# Fitting a helical minibinder to a quinol monooxygenase

This site on a quinol monooxygenase from Bacillales posed a problem of mixed chemistry. Across its helices and strands, nonpolar leucine, isoleucine and methionine lay among glutamines and charged residues. An 84-residue minibinder had to cover the greasy groups while leaving the polar ones with partners or water. Structures and binding effects alike came from computational prediction rather than measurement.

Target sequence: MEKFGIYGKLIAKEGEREQLEAILLEAAESLQNHDDCELYLVSVAPEDSNAVYVYEVWSSENAHQASLSLKSTQTLIQRAKPILAGMERISTLVPRGGKGI

Starting binder: SKKERFERNFPWFMDFADSLIDAIENGEEAEEMSDEDKKDMYEFLLILAKSQYDKAIEVGADEEYKEKLRELIRYAERKIEELQ

In silico complex, binder last:
Amino acid sequence: MEKFGIYGKLIAKEGEREQLEAILLEAAESLQNHDDCELYLVSVAPEDSNAVYVYEVWSSENAHQASLSLKSTQTLIQRAKPILAGMERISTLVPRGGKGI
Amino acid sequence: SKKERFERNFPWFMDFADSLIDAIENGEEAEEMSDEDKKDMYEFLLILAKSQYDKAIEVGADEEYKEKLRELIRYAERKIEELQ
Repeated sequence: MEKFGIYGKLIAKEGEREQLEAILLEAAESLQNHDDCELYLVSVAPEDSNAVYVYEVWSSENAHQASLSLKSTQTLIQRAKPILAGMERISTLVPRGGKGI
Repeated sequence: SKKERFERNFPWFMDFADSLIDAIENGEEAEEMSDEDKKDMYEFLLILAKSQYDKAIEVGADEEYKEKLRELIRYAERKIEELQ
């Protein structure tokens, strides 16, 4: 079964990127023992001041689909909802391997 | 262009929206999701759909895209109302 990679960004309301980053880092920590999530990397870019980038690797596309109902996802949604302005997908990827996974 | 990027990514956004709806309504954990949890997820969908609609206006997207987003917005609003 092919691994599923998704790279995107969540866009915070003006002045809220730091809080959104913290929320996403806490979501990443809550996935620490969730074997189907192989990577959950939270990043920021200097040129994109309201965005927090996330690169995720899941054991399958079905595992990623199932993640939408996880308690950690529900918590992320509840906390992000008041400060979120949008979301964009950058790319969907088929991970072939690499250091760190 | 911005319009071309929007149109290229639009099918993914609609697929994501459908996946989120499926997770709320038919997911393995749906039986354990409270009405308040479901409402939170539909509200999240609504925020994303409105953001996409605003982007569609900004980039001058064709009417077809805007109509699909209005339908999604109406769907999310109805579900939220049902869960009050």

Each mutant was built on and compared with the reference, the best design up to that point.

## Helix 1 and the connecting loop

W12L, in binder helix 1, was predicted to be beneficial and became the reference. Tryptophan had rested against target Ile6, Met87 and Arg89; leucine met Arg89 and Ser91. Binder Phe13 and Phe16 gained contacts with target Met87 and Arg89, respectively, suggesting that the smaller side chain let its neighbours settle.

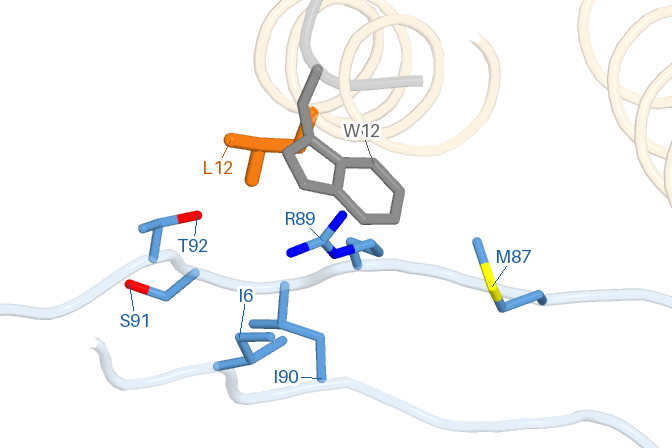
W12L, with the old side chain gray, the new one orange, and target residues including Met87, Arg89 and Ser91 blue. The close-ups each come from a single predicted structure, whose polar contacts are dashed; some don't hold up in repeat predictions, and the text doesn't count them.

The loop substitution M33Q was predicted to be neutral and was not kept. Methionine had packed against target Gln74, whereas glutamine only grazed it and Ser69, so that packing probably contributed little.

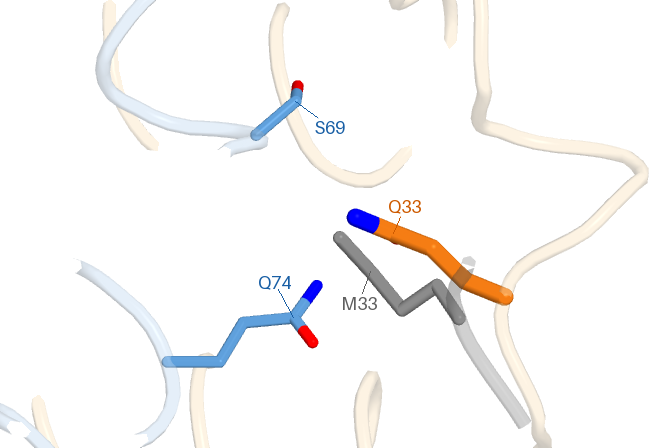
M33Q beside target Ser69 and Gln74.

## Across both binder helices

L12A/F13H/A23L/I47K was predicted to be strongly deleterious. The replaced residues had touched target Arg89, Ser91, Met87, Leu68 and Lys81, but the mutant could not be placed reliably. Lost nonpolar surface and a new positive charge near target Lys81 were possible causes.

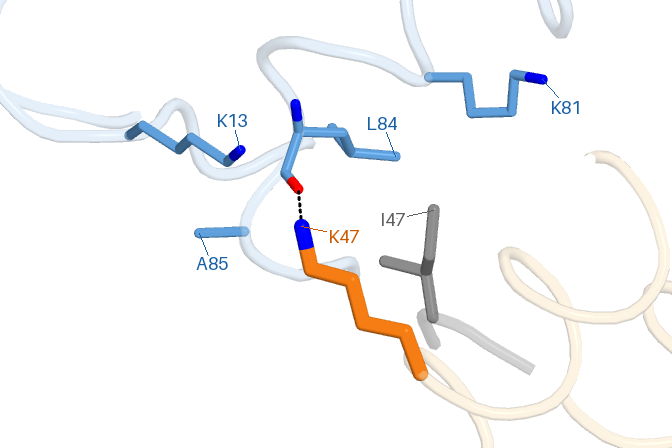
I47K with target Lys81, Leu84 and Ala85.

For S19T/E43D/I47E, the predicted effect was severely damaging. Binder Thr19 traded serine's hydrogen bonds to target Gln65 for packing. Binder Asp43 preserved a salt bridge to target Lys81, but binder Asp40 lost its own, and Glu47 lacked isoleucine's contact with that lysine. Losses on either helix could have been responsible.

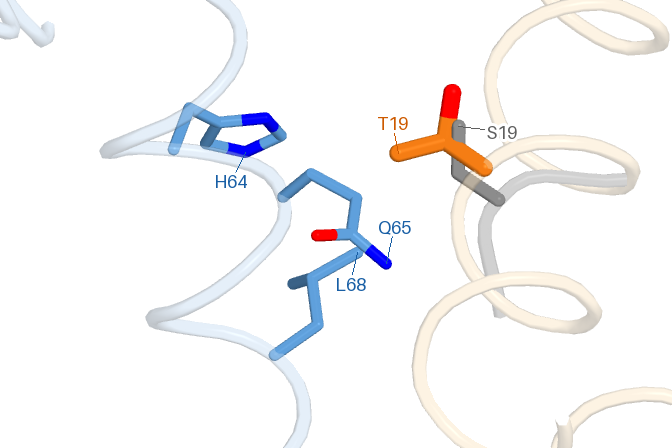
S19T near target His64, Gln65 and Leu68.

D22E/A23G/E43N/S51Y was predicted to be tolerated, leaving the reference unchanged. Binder Tyr51 exchanged serine's hydrogen bond to the target Ala85 backbone for one to Glu88 and broader packing, while binder Glu22 reached target Gln65. These gains may have offset the contacts with target Leu68 and Lys81 given up at binder positions 23 and 43.

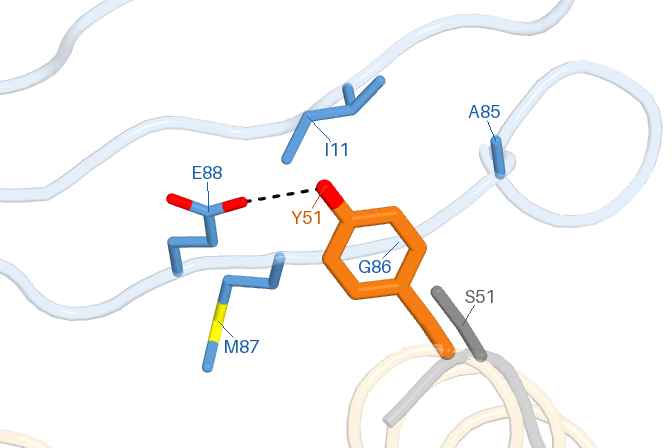
S51Y among target Ile11, Ala85, Gly86 and Glu88.

E32T/E43W/F44D was predicted to be highly damaging, and no dependable binding arrangement emerged. Binder Glu32 had lacked a steady partner, but Glu43 had paired with target Lys81, and binder Phe44 had covered target Ile77, Lys81 and Leu84. Burying aspartate in that largely nonpolar patch was plausibly costly, though this was not isolated.

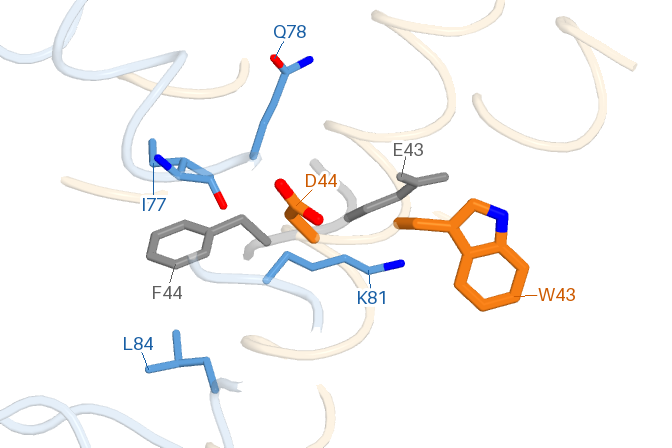
F44D and E43W facing target Ile77, Lys81 and Leu84.

## Along helix 1 and into the loop

L12Q was predicted to be deleterious. Glutamine retained leucine's contact with target Arg89 but lost Ser91. Together with the tryptophan comparison, this suggested a preference for a medium-sized nonpolar side chain, which can lie along arginine's hydrocarbon stem without burying an amide.

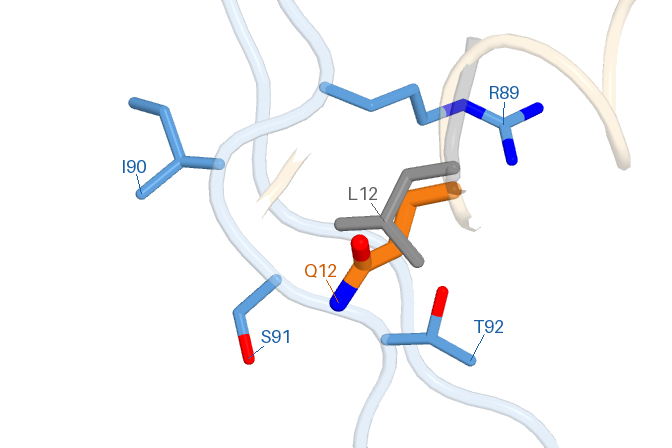
L12Q beside target Arg89 and Ser91.

The prediction for L20S/D22G/E32K was damaging. These positions made little or no target contact before or after, although binder Glu43 stopped packing against target Lys81. The contacts offered no clear explanation; serine and glycine may have destabilized helix 1.

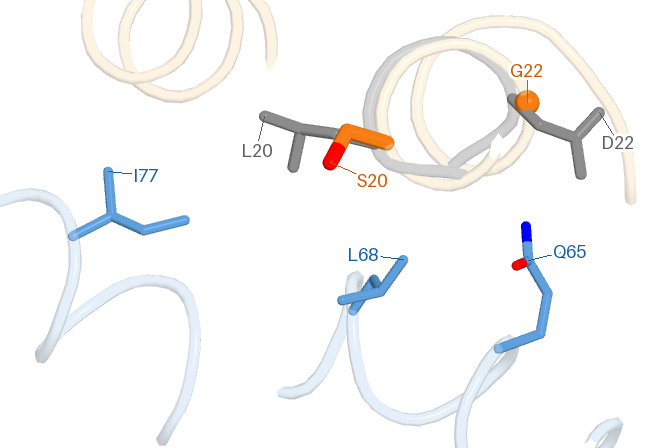
L20S and D22G with target Gln65, Leu68 and Ile77.

On its own, A23I was predicted to be deleterious. Isoleucine kept alanine's contact with target Leu68 and added Ser69, so lost contacts could not explain the result. A bulky, branched side chain may have fitted poorly where the helices approached each other.

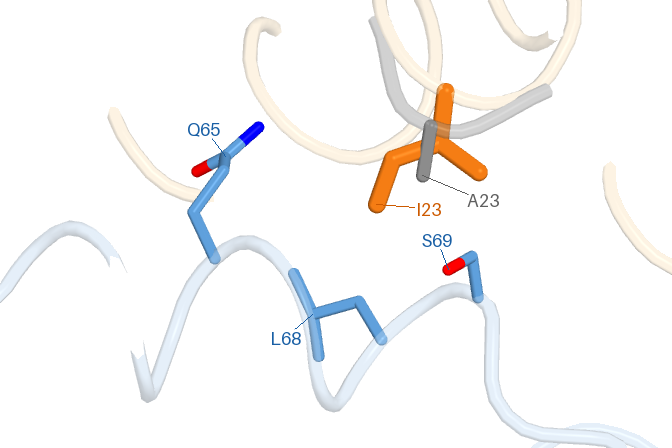
A23I opposite target Leu68 and Ser69.

F13Y/L20I/M33A/D37E was predicted to be severely deleterious. Binder positions 13 and 20 changed little in their contacts, and Glu37 gained a salt bridge to target Lys71. However, binder Ala33 lost target Gln74, and binder Leu12 lost target Ser91. These modest changes did not readily explain so large a decline.

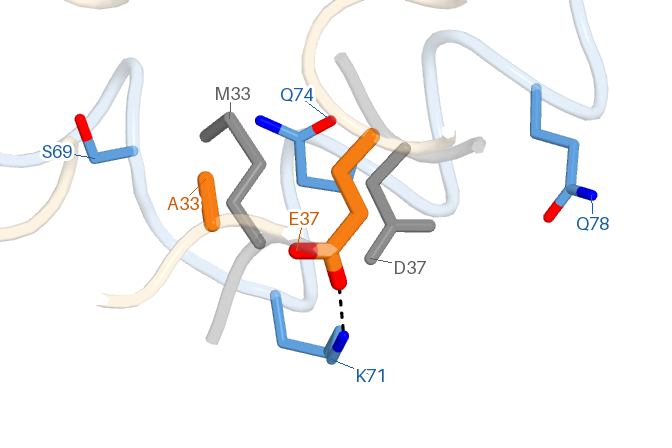
D37E and M33A near target Lys71 and Gln74.

## The rim and centre of the interface

N9R/D22Y/M33F was predicted to be advantageous, and all three substitutions were carried forward. Where asparagine had only brushed the surface, binder Arg9 formed a salt bridge with target Glu88 and lay against Ile90. Binder Tyr22 engaged target Gln65 more fully, and binder Phe33 covered target Ser69 as well as Gln74. Any of these could have helped.

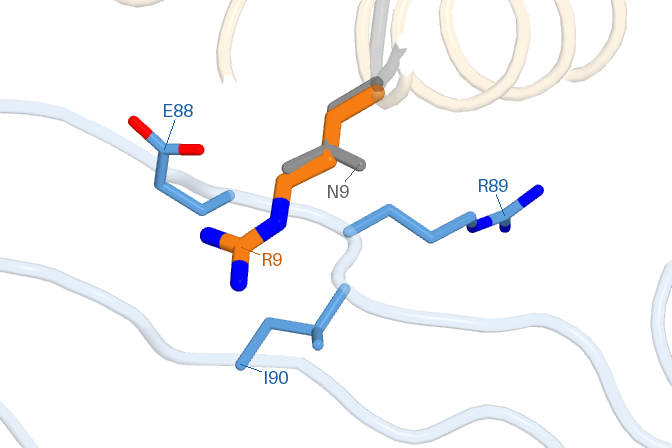
N9R alongside target Glu88, Arg89 and Ile90.

E28P/D37T/L48G/Q52H, predicted to be beneficial, became the reference. Binder Pro28 skimmed target Ser69, and binder Thr37 made fuller contact with target Gln74. Binder Gly48 gave up leucine's packing against target Gly86 and Met87, and binder His52 lost a hydrogen bond to the Met87 backbone. Meanwhile, binder Phe44 and Ile47 reached target Met87 and Leu84, respectively. Removing bulk perhaps let helix 2 settle closer, but no single substitution could be credited.

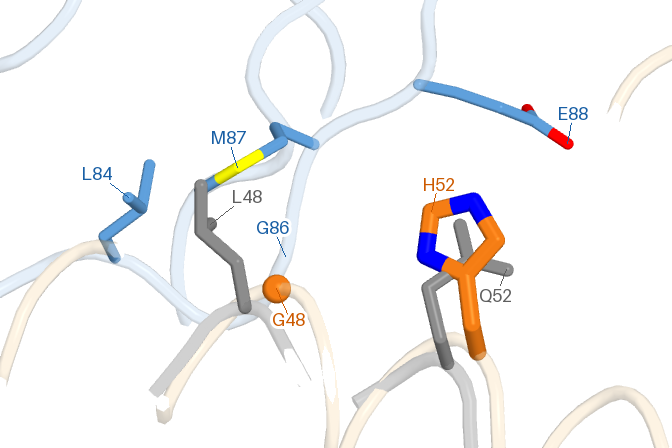
L48G and Q52H by target Leu84, Gly86 and Met87.

A neutral effect was predicted for F44I, which was not retained. Phenylalanine had contacted target Ile77, Leu84 and Met87; isoleucine contacted Ile77 and Lys81. An aromatic ring therefore seemed dispensable when the replacement was also hydrophobic.

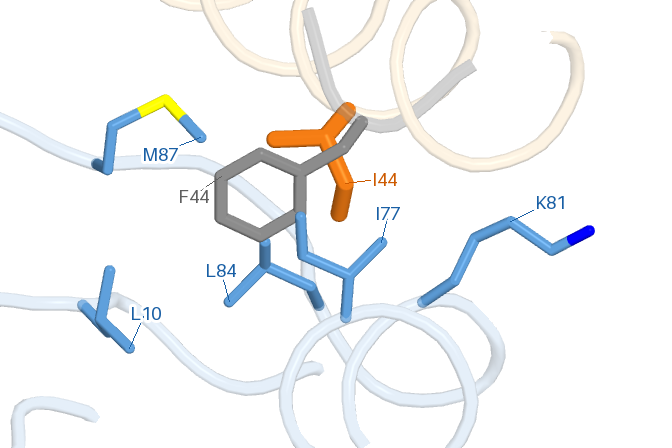
F44I amid target Ile77, Lys81, Leu84 and Met87.

## Facing the target's strands and helices

R9K/L20V/A23L was predicted to be damaging. Binder Lys9 preserved the salt bridge to target Glu88. Binder Leu23 still met target Leu68, while binder Val20 lost a faint contact with it. Binder Tyr22 also lost its packing against target Gln65. Crowding at position 23 would agree with A23I, but remained an inference.

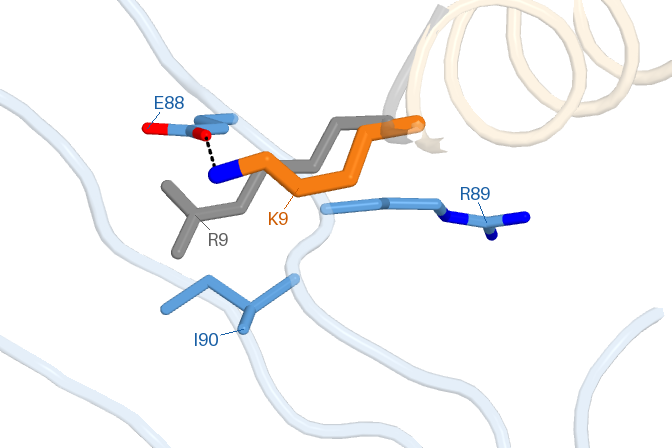
R9K next to target Glu88 and Ile90.

L12K/F13L/D40Y/I47V was predicted to be strongly damaging, and the binder shifted. Its Tyr40 met target Leu68, Gln74 and Ile77 in place of aspartate's salt bridge to Lys81. Binder Lys12 switched to target Glu88 and the Arg89 backbone, binder Leu13 remained marginal, and binder Val47 lost target Ala85. Binder Ser19's hydrogen bonds also disappeared. The new contacts apparently could not replace the old.

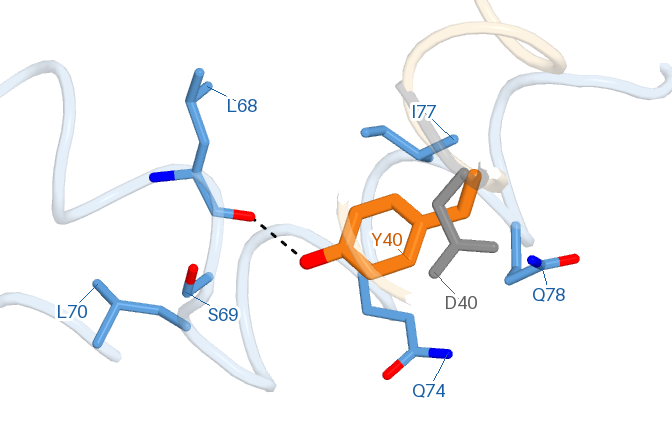
D40Y with target Leu68, Gln74 and Ile77, the reference binder overlaid on the mutant's pose.

For F16M/A23M/F33Y/I47N, the prediction was highly deleterious. The original residues had covered target Met87, Leu68, Ser69, Gln74 and the patch around Lys81. With no trustworthy placement of the mutant, extra bulk at binder position 23 and polarity at 47 were only candidate explanations.

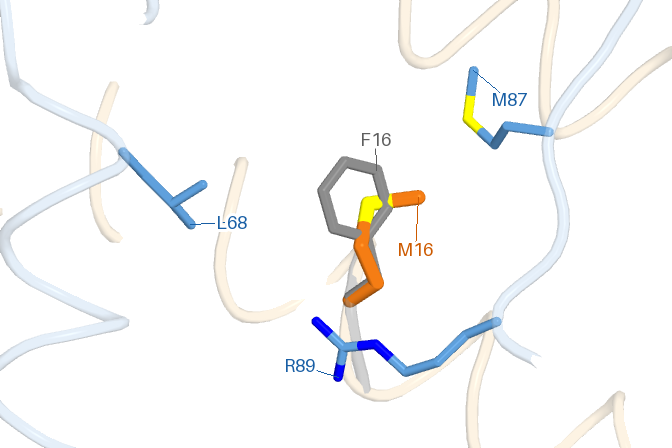
F16M with target Leu68, Met87 and Arg89, the mutant overlaid on the reference pose.

## The whole interface

The best design combined W12L, N9R/D22Y/M33F and E28P/D37T/L48G/Q52H. It was predicted to bind far better than the start, with a confidently modelled interface.

Final binder: SKKERFERRFPLFMDFADSLIYAIENGPEAEEFSDETKKDMYEFLLIGAKSHYDKAIEVGADEEYKEKLRELIRYAERKIEELQ

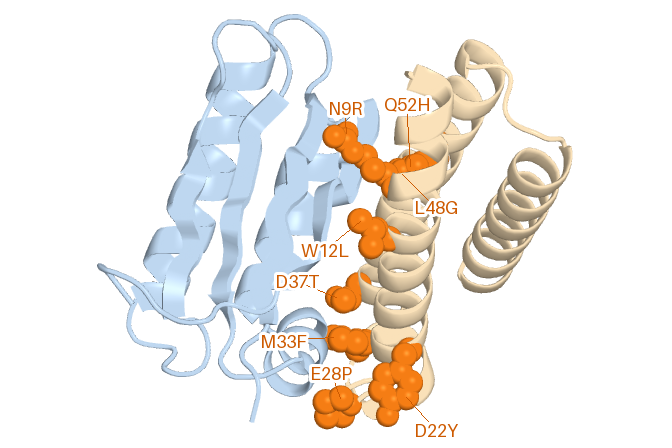
The final complex, with the target pale blue, the binder pale orange and side chains differing from the start as orange spheres.

The predictions favored a nonpolar centre: binder Phe16 against target Met87, phenylalanine or isoleucine at binder position 44 against target Ile77, and binder Ile47 against target Lys81 and Leu84. Every mutant replacing Ile47 fared much worse, though always with other substitutions present. Single substitutions supported leucine over tryptophan or glutamine at binder position 12, and alanine over isoleucine at 23.

Around that centre, the favored design paired binder Asp40 and Glu43 with target Lys81, binder Arg9 with target Glu88, and binder Ser19 with target Gln65. It also carried aromatic residues at 22 and 33 and glycine at 48, each gained within a group of substitutions. The predictions argued against bulk at 23 and, less directly, against polar residues at 44 or 47 and helix-weakening substitutions at 20 and 22.